User: An arginine stands out on this bacterial antitoxin: it sits in a loop right after a proline, with its positive charge close to an acidic helix. I want to learn what makes an antibody Fv bind better around it. These are the sequences I'm starting from.
Target: MGTMEDRIIVNPKIMLGKPVIKGTRITVEVILEKLAAGFTKEEILLDYPRLTEKDVHAVLEYASKLVRKLEPPKYAQTPFAKISR
Starting binder, HC (VH) then LC (VL): VH: EVQLQESGPGLVKPGGSLSLSCAASGFTFSSYRMSWVRQTPERGLEWVAYIISKGLTRYAPSTVKGRFTVSRDNAKNTLYLQMNSLTSEDTAVYYCAAIYSDNPGGFLYWGQGTLVTVSS VL: DIQMTQSPASLSASVGDRVTITCRASENIDNYLAWYQQKPGKSPKLLVYNADSLQEGVPSRFSGSGSGTDFSLTISSLQPEDFATYYCQHDYTAHITFGSGTKLEIK

Predicted complex (target, then binder):
Amino acid sequence: MGTMEDRIIVNPKIMLGKPVIKGTRITVEVILEKLAAGFTKEEILLDYPRLTEKDVHAVLEYASKLVRKLEPPKYAQTPFAKISR
Amino acid sequence: EVQLQESGPGLVKPGGSLSLSCAASGFTFSSYRMSWVRQTPERGLEWVAYIISKGLTRYAPSTVKGRFTVSRDNAKNTLYLQMNSLTSEDTAVYYCAAIYSDNPGGFLYWGQGTLVTVSS
Amino acid sequence: DIQMTQSPASLSASVGDRVTITCRASENIDNYLAWYQQKPGKSPKLLVYNADSLQEGVPSRFSGSGSGTDFSLTISSLQPEDFATYYCQHDYTAHITFGSGTKLEIK
């Protein structure tokens, strides 16, 4: 069953365990770095002919989930608990 | 039924120009990355260029000299190749070919090929 | 550029034989390797993608294997319609290249 989670793999024998797109040695990190440098999704797909739009979305989803795990509990607990007004 | 049909064969003198087109039917053209691939007996299959649905392009280094331009018109389901400053080394059968953008793994659909001959 | 070296350049075989054709990449291309069949006067036909995934509608006697730099296409029991030229192709980088081809002839 092809979910976005199934597109990103961590295997210690591939790229020293860095997250990669399944079936490749293309890391989540390198795609995020290109996006941060201002490359569009379309420019990435042009330079990596084996990638799909779903792969780029999976990279972003993976990064979002990782950041959520690191997010401080303070923000998650209290944005409306500090009653303003 | 999927079909890709290149324009008819062309004969041109060295230094001349030729435009090829490839009409597509039977599939959602905008869901495919399109490519030109050429073939000779002595050099075999040679990728020329490709273009993604949004119009960004890449060219083989041999065509990087600015002589070839690929374009597409998604409303007309047509792929184009403009060839300028042609030499005898450009003589080949030219194919248009398609890669499904959502599962790229190779050139899934091919046209029948059109012969381009560059000779004096 | 990544060079694709096919071998053998030609091969004679009989109906029923098991045939293996090889393709070697000059650099690691992971599994970004496709195989095509081309009969005289016809356009290429995709047989295998991702090195070992059989394209829909291709007979199961065809199989691909390999990863990295060494790849092969095997026909387990050769049929009369399998006499053709076979090409490998990588798309690991934006500069796509094909192998030089292996012509499979009837013995």
């Amino acid at each position: 069953m092809g979910t976005m989670e199934d597109r990103i793999i961590v295997n210690p024998k591939i790229m020293l365990g860095k997250p990669v797109i399944k079936g490749t040695r293309i890391t989540v990190e390198v795609i995020l770095e290109k996006l941060a440098a201002g490359f569009t999704k379309e420019e990435i797909l042009l330079d990596y002919p084996r990638l799909t739009e779903k792969d780029v979305h999976a990279v972003l989803e993976y990064a979002s989930k990782l950041v959520r795990k690191l997010e401080p509990p303070k923000y998650a607990q209290t944005p409306f608990a500090k009653i303003s007004r | 039924e999927v079909q890709l049909q290149e324009s008819g064969p062309g004969l041109v003198k060295p230094g001349g120009s030729l435009s090829l087109s490839c009409a597509a039917s039977g599939f959602t053209f905008s869901s495919y990355r399109m490519s030109w691939v050429r073939q000779t007996p002595e050099r075999g299959l040679e990728w020329v260029a490709y273009i993604i649905s949004k119009g960004l392009t890449r060219y083989a280094p041999s065509t990087v000299k600015g002589r070839f331009t690929v374009s597409r018109d998604n409303a007309k389901n047509t792929l184009y190749l403009q060839m300028n400053s042609l030499t005898s080394e450009d003589t080949a059968v030219y194919y248009c070919a398609a890669i499904y953008s959502d599962n790229p793994g190779g050139f899934l659909y091919w046209g029948q090929g059109t012969l381009v001959t560059v000779s004096s | 550029d990544i060079q694709m070296t096919q071998s053998p350049a030609s091969l004679s075989a009989s109906v029923g034989d098991r045939v293996t054709i090889t393709c070697r990449a000059s650099e690691n291309i992971d599994n970004y390797l496709a195989w095509y069949q081309q009969k005289p006067g016809k356009s290429p036909k995709l047989l295998v993608y991702n090195a070992d995934s059989l394209q829909e509608g291709v007979p199961s006697r065809f199989s691909g294997s390999g990863s990295g730099t060494d790849f092969s296409l095997t026909i387990s029991s050769l049929q009369p319609e399998d006499f053709a030229t076979y090409y490998c192709q990588h798309d690991y980088t934006a500069h796509i290249t094909f192998g030089s081809g292996t012509k499979l002839e009837i013995k």
What should I know before changing anything?

Advisor: That arginine is target R50, following target P49. Nearby, a helix presents the acids E42, E43 and D47 around the oily L46, and a separate loop holds G23, T24 and a second positive residue, R25. So this surface offers both signs of charge plus a greasy spot. Residues are counted straight along each chain, not by an antibody numbering scheme. The poses and the verdicts on binding are all computed from modelled interfaces; nothing here has been measured. The starting design is the first reference, and the model doesn't settle on a reliable pose for it, so its contacts can't be listed yet.

User: Let's start in CDR-H3. Does the HC N103S change tend to improve or spoil predicted binding?

Advisor: N103 is a polar loop residue with no dependable contact to report in the reference. The change seems to do neither: predicted binding stays about level. S103 has no reliable pose either. Both side chains are small and polar, which may be why the swap matters little, but no contacts are available to confirm it. The reference stays as it was.

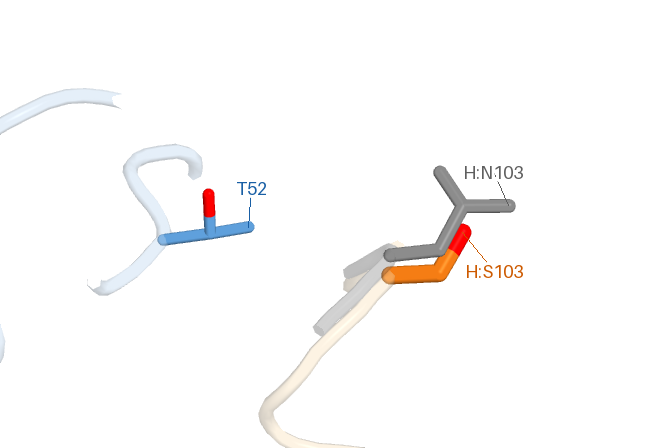
Close-up of HC N103S, with the old side chain in gray, the new one in orange and target T52 in blue. Only one of the repeated predictions is pictured each time, with dashes for its possible hydrogen bonds; some don't hold up in repeat predictions, and the text doesn't count them.

User: Now CDR-L1 of the light chain. What happens to predicted binding in the LC D30G variant?

Advisor: D30 carries a negative charge, but with no settled pose its partners on the target are unknown. Predicted binding likely stays put. G30 removes both the side chain and the charge, and the model still finds no pose it can trust. The contacts therefore don't explain the result, and it says little about what D30 might do in a well-defined interface. The starting design remains the reference.

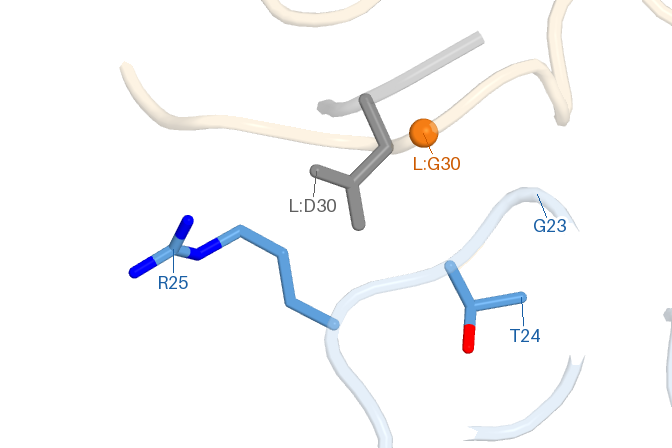
Close-up of LC D30G, with target G23, T24 and R25.

User: Next, two changes at once: HC P104D in CDR-H3 and LC N50L in CDR-L2. True or false: compared with the reference, they change predicted binding very little.

Advisor: In the reference, neither P104 nor N50 has a contact that can be relied on. False; predicted binding deteriorates. D104 puts a charge where there was a compact, oily ring, while L50 swaps a polar side chain for an oily one. Neither gains a trustworthy contact, so the poses don't explain the drop, and the pair can't be split into separate effects. Both changes are left out.

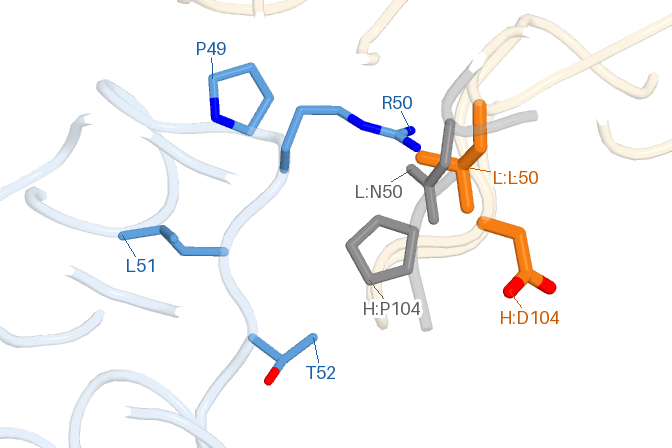
Close-up of HC P104D and LC N50L, with target P49, R50, L51 and T52.

User: Does HC R33F, in CDR-H1, tend to improve or spoil predicted binding?

Advisor: R33 is long, positively charged and able to form several hydrogen bonds, though its partners in the reference are still undefined. The change tends to spoil predicted binding. F33 is aromatic and uncharged, so the likely cost is the arginine's charge and hydrogen bonding. That is an inference from chemistry alone, because the new pose is no more reliable than the old one. R33 stays in the reference.

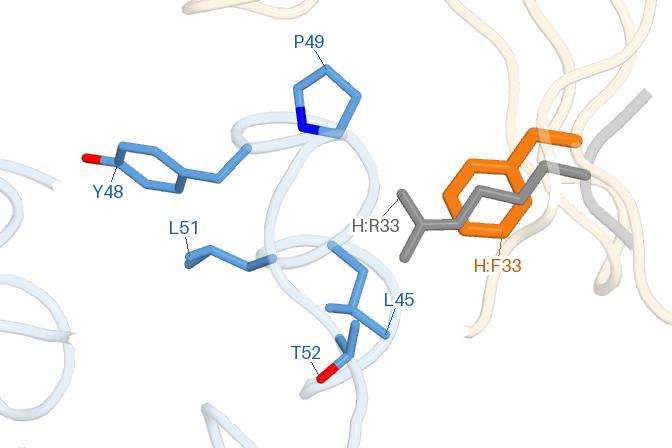
Close-up of HC R33F, with target L45, Y48, P49, L51 and T52.

User: What happens to predicted binding in the HC L56S variant, in CDR-H2?

Advisor: L56 is an oily side chain, again without a contact that can be named in this reference. Predicted binding likely stays put. S56 is smaller and polar, and it has no dependable pose either. Without a defined interface, the model gives no sign of whether L56 has a greasy partner to lose. The reference keeps L56.

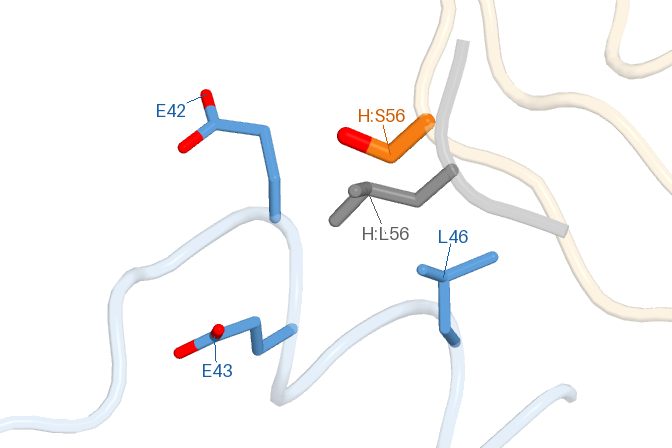
Close-up of HC L56S, with target E42, E43 and L46.

User: Suppose HC R33F is combined with HC L56K. True or false: predicted binding changes very little compared with the reference.

Advisor: R33 and L56 both start without defined contacts. False; predicted binding deteriorates. F33 and K56 gain no reliable contacts. R33F also lowers the prediction by itself, so it may account for much of this drop, but K56 isn't tested alone and its share is unknown. Neither change is carried forward.

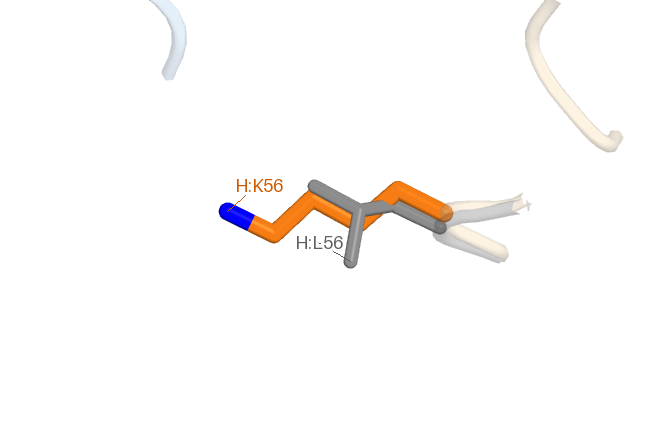
Close-up of HC L56K, with the old binder laid onto the new pose and no target residue close enough to be drawn.

User: Back to the light chain, with LC Y32A in CDR-L1 and LC Y92H in CDR-L3. Does the pair tend to improve or spoil predicted binding?

Advisor: Both tyrosines are large and aromatic, and neither has a dependable target contact in the reference. The pair tends to improve predicted binding. The model now offers a pose with contacts that can be read: A32 rests against target R50, while H92 has no lasting contact with the target. One possible reason is that the small alanine leaves room for the bulky arginine, but the two changes arrive together, so neither can take the credit. Both enter the new reference.

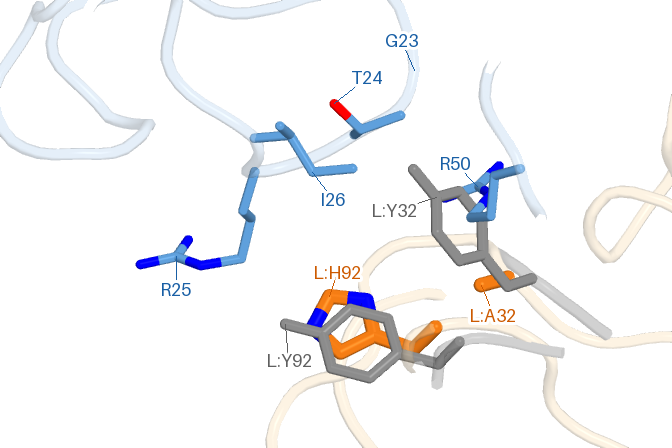
Close-up of LC Y32A and LC Y92H, with target G23, T24, R25, I26 and R50.

User: With A32 and H92 in place, what happens to predicted binding when LC N28D is added in CDR-L1?

Advisor: N28 is polar but neutral, and makes no steady contact with the target. Predicted binding likely goes up. D28 forms a salt bridge with target R25, and opposite charges are the natural explanation. The neighbours shift too: LC D30 gains a salt bridge with target R50, and the side chain of LC N31 gains a hydrogen bond to the backbone of target G23. In exchange, LC D91 no longer packs against R50, nor LC A94 against target D47. N28D is the only change in this step, so the gain belongs to it, and D28 joins the reference.

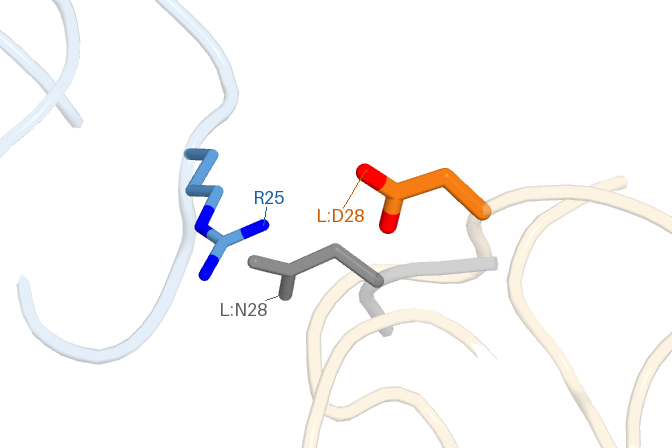
Close-up of LC N28D, with target R25.

User: Now HC R58N in CDR-H2 together with LC A32T in CDR-L1. True or false: predicted binding changes very little compared with the reference.

Advisor: In the reference, R58 packs against target L46 and forms a salt bridge with target D47, while A32 packs against target R50. False; predicted binding deteriorates, and by a large margin. N58 still lies against L46 and T32 still lies against R50, but the salt bridge to D47 is gone. A neutral asparagine can't replace that charge pairing, which is a likely part of the loss. HC L56 also stops packing on L46, and LC D30 and N31 lose their bonds to R50 and G23. The changes aren't separated, and the reference keeps R58 and A32.

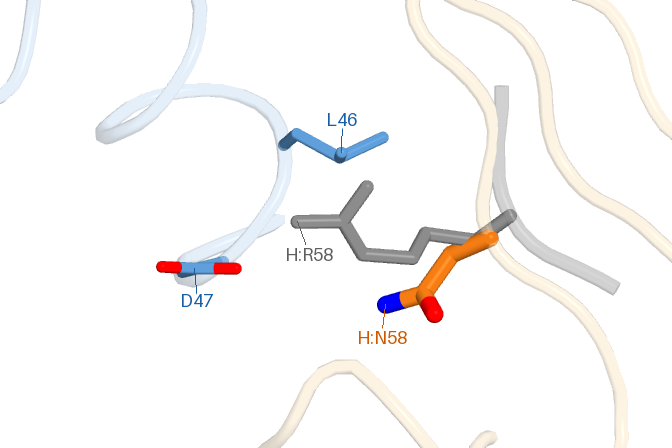
Close-up of HC R58N, with target L46 and D47.

User: Does LC A94G, in CDR-L3, tend to improve or spoil predicted binding?

Advisor: A94 has only light contact with target L46, D47 and P49. The change tends to spoil predicted binding. G94 gains a hydrogen bond between its own backbone and that of D47, yet the prediction still falls. Glycine lacks alanine's small oily side chain, so the lost contact may outweigh the new bond. Nothing else changes here, so the drop belongs to this substitution, and A94 stays.

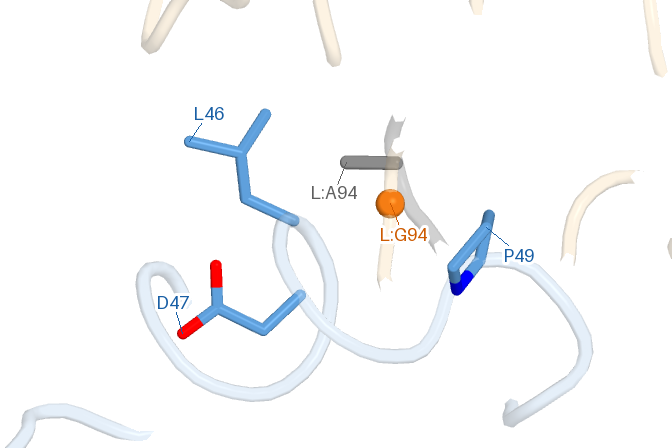
Close-up of LC A94G, with target L46, D47 and P49.

User: What happens to predicted binding when HC L56W in CDR-H2 is paired with LC D91E in CDR-L3?

Advisor: L56 now has a clear role, packing against target E42, E43 and L46. D91 only grazes target P49 and R50. Predicted binding likely goes down, and steeply. Neither W56 nor E91 is placed with any confidence. Tryptophan is much bulkier than leucine and may not fit the same space, but D91E changes at the same time, so the blame can't be assigned. The reference is unchanged.

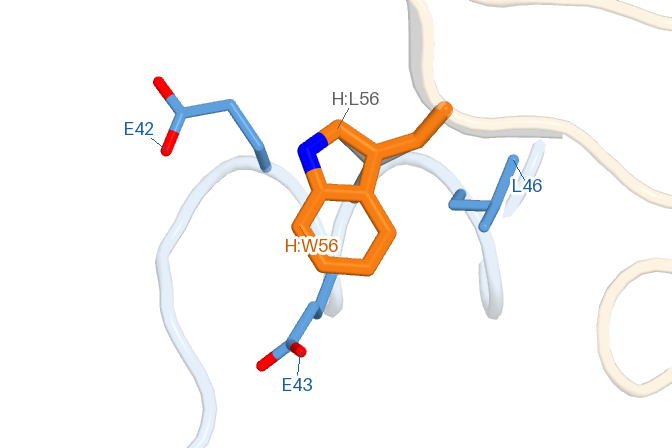
Close-up of HC L56W, with the variant laid onto the earlier design's pose and target E42, E43 and L46 drawn.

User: True or false: HC I52T, also in CDR-H2, changes predicted binding very little compared with the reference.

Advisor: I52 packs against target E42 and L46. False; predicted binding deteriorates sharply. T52 keeps its contact with L46 but loses the one with E42, and the neighbouring HC K54 loses its salt bridge with E42. Threonine is smaller and more polar than isoleucine, so it probably makes a poorer oily contact here. This is a single change, so the large drop can be traced to it, and I52 stays in the reference.

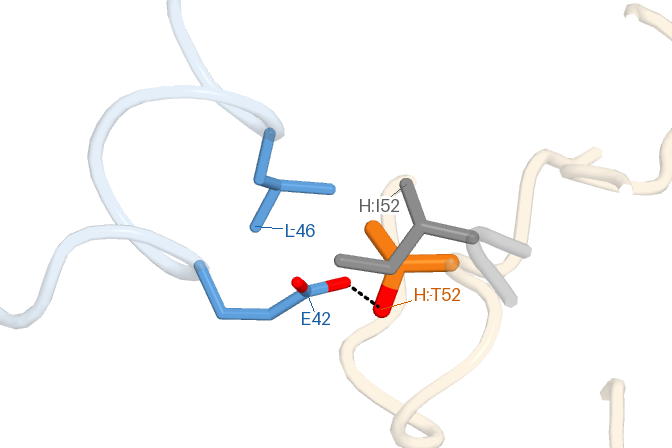
Close-up of HC I52T, with target E42 and L46.

User: Does combining HC T57D in CDR-H2 with LC N31K in CDR-L1 tend to improve or spoil predicted binding?

Advisor: T57 makes slight contact with target L46. N31 does more: its side chain hydrogen-bonds to the backbone of target G23 and also to target R50. The pair tends to spoil predicted binding, by a wide margin. D57 still makes only slight contact with L46, while K31 loses both hydrogen bonds and merely grazes R50. Two positive side chains repel, a plausible part of the problem. Packing by LC D91 on R50 and LC A94 on D47 appears, but HC Y50 loses its packing on P49 and LC D30 its salt bridge with R25. The two changes can't be judged separately, and neither is kept.

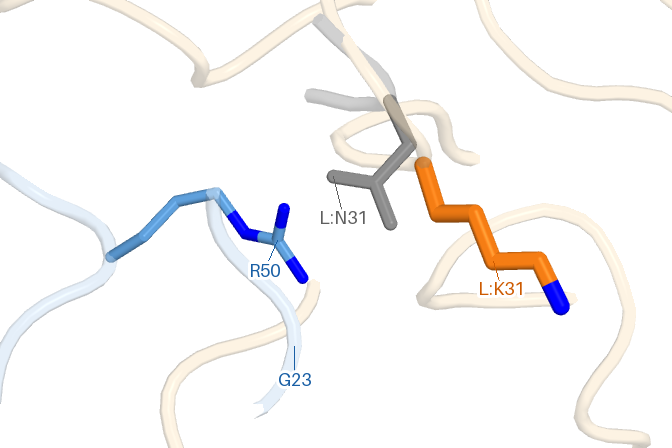
Close-up of LC N31K, with target G23 and R50.

User: What happens to predicted binding if HC R33F is tried on this reference, along with HC R58T?

Advisor: R33 now has defined partners: its side chain hydrogen-bonds to the backbone of target P49 and L51. R58 packs on target L46 and pairs with the charge of target D47. Predicted binding likely goes down, again by a lot. F33 only brushes target L45, and T58 keeps the packing on L46 without the salt bridge. Phenylalanine's side chain can't hydrogen-bond as arginine's does, and threonine has no charge, so both losses probably contribute. HC Y50 and L56 also stop packing on L46, and LC D30 loses its salt bridge with R25. How much each change costs remains open; both arginines stay.

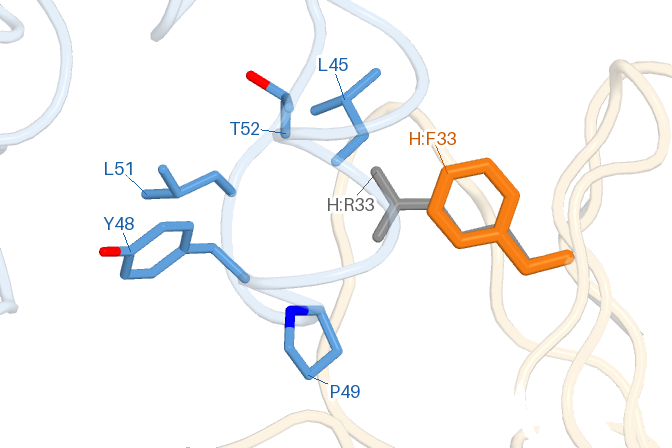
Close-up of HC R33F, with target L45, Y48, P49, L51 and T52.

User: HC L56S comes up again, this time with LC T93G in CDR-L3. True or false: predicted binding changes very little compared with the reference.

Advisor: L56 packs on target E42, E43 and L46, while T93 lightly touches target D47 and P49. False; predicted binding deteriorates heavily. Neither S56 nor G93 has a reliable pose. Serine is small and polar, so it probably can't replace leucine's oily contact with L46. L56S alone left the starting design about level, but that design had no defined interface to disturb. T93G may also contribute. The reference keeps L56 and T93.

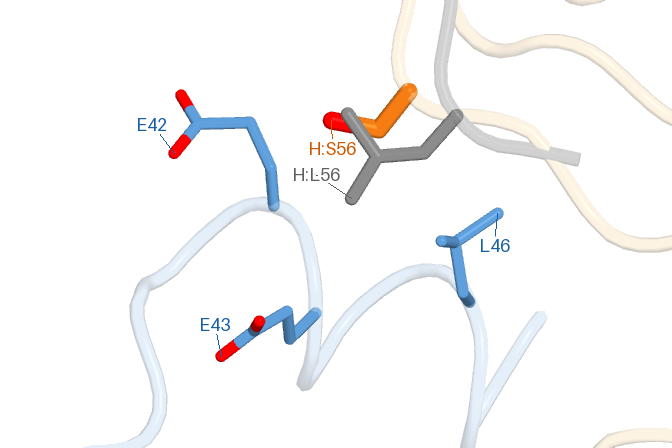
Close-up of HC L56S, with target E42, E43 and L46.

User: Does the pair HC T57V in CDR-H2 and HC D102E in CDR-H3 tend to improve or spoil predicted binding?

Advisor: Both old residues sit at the edge of the contact: T57 lightly touches target L46, and D102 lightly touches target T52. The pair tends to improve predicted binding. V57 touches L46 as lightly as before, while E102 reaches both T52 and target K54. Glutamate is longer than aspartate and keeps the negative charge, which may suit the positive K54. Elsewhere, the side chain of HC Y50 gains a hydrogen bond to the backbone of L46, and LC A94 packs on D47. The direct contacts change little, so the cause is uncertain and the credit is shared. Both changes join the reference.

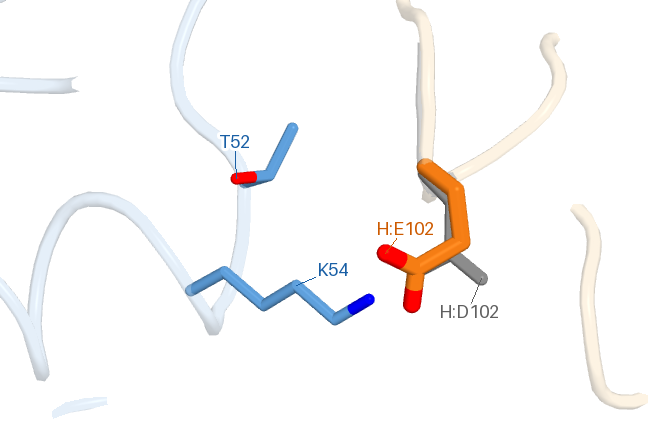
Close-up of HC D102E, with target T52 and K54.

User: Which design is the overall best, then?

Advisor: It is this last reference, which carries LC Y32A, Y92H and N28D plus HC T57V and D102E. Its predicted binding is far better than the starting design's, and the model is confident of its pose.
Final binder, HC then LC: VH: EVQLQESGPGLVKPGGSLSLSCAASGFTFSSYRMSWVRQTPERGLEWVAYIISKGLVRYAPSTVKGRFTVSRDNAKNTLYLQMNSLTSEDTAVYYCAAIYSENPGGFLYWGQGTLVTVSS VL: DIQMTQSPASLSASVGDRVTITCRASEDIDNALAWYQQKPGKSPKLLVYNADSLQEGVPSRFSGSGSGTDFSLTISSLQPEDFATYYCQHDHTAHITFGSGTKLEIK

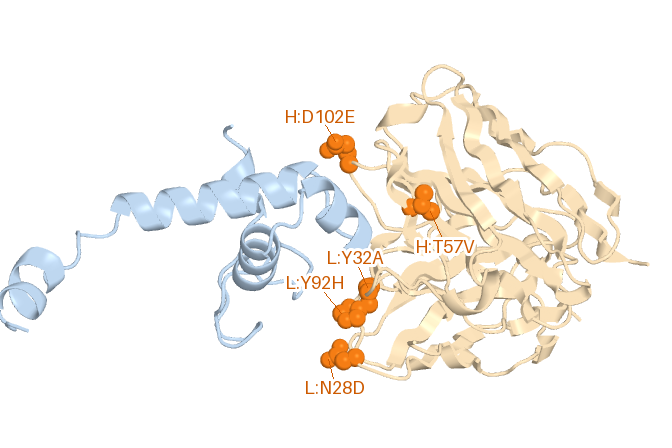
The whole final complex, with the target in pale blue, the binder in pale orange and the side chains that differ from the start as orange spheres.

User: So what does this target want from a binder?

Advisor: The predictions favor a heavy chain that covers L46 with oily side chains and answers the acids around it with positive ones. I52 has the clearest support, since I52T alone costs a great deal. L56 appears to do similar work, though its losses in the defined pose came with partner changes. R58 pairs with D47, and both neutral replacements coincided with large drops, also in company. K54 pairs with E42 and Y50 bonds to the backbone of L46, but neither was varied. R33 should keep its hydrogen bonds to the backbone of P49 and L51: R33F lowers the prediction alone and in both combinations.

The light chain needs negative or polar side chains facing R25 and R50. D28 is the best-supported gain. D30 bridges both arginines in the final pose, although its removal was tested only before a pose existed. N31 bonds to G23 and R50, and a lysine there looks unwise, with the caveat that it was tested alongside T57D. Small residues suit two places: A94, where glycine alone does worse, and probably A32, whose gain is shared with H92.

In CDR-H3, P104 packs on R50 and T52, while N50 of the light chain bonds to R50; replacing both together lowered the prediction. V57 and E102 help as a pair, for reasons the contacts only partly show. What the predictions advise against is giving up charge opposite D47, adding positive charge beside R50, or putting a small polar residue where the heavy chain covers L46.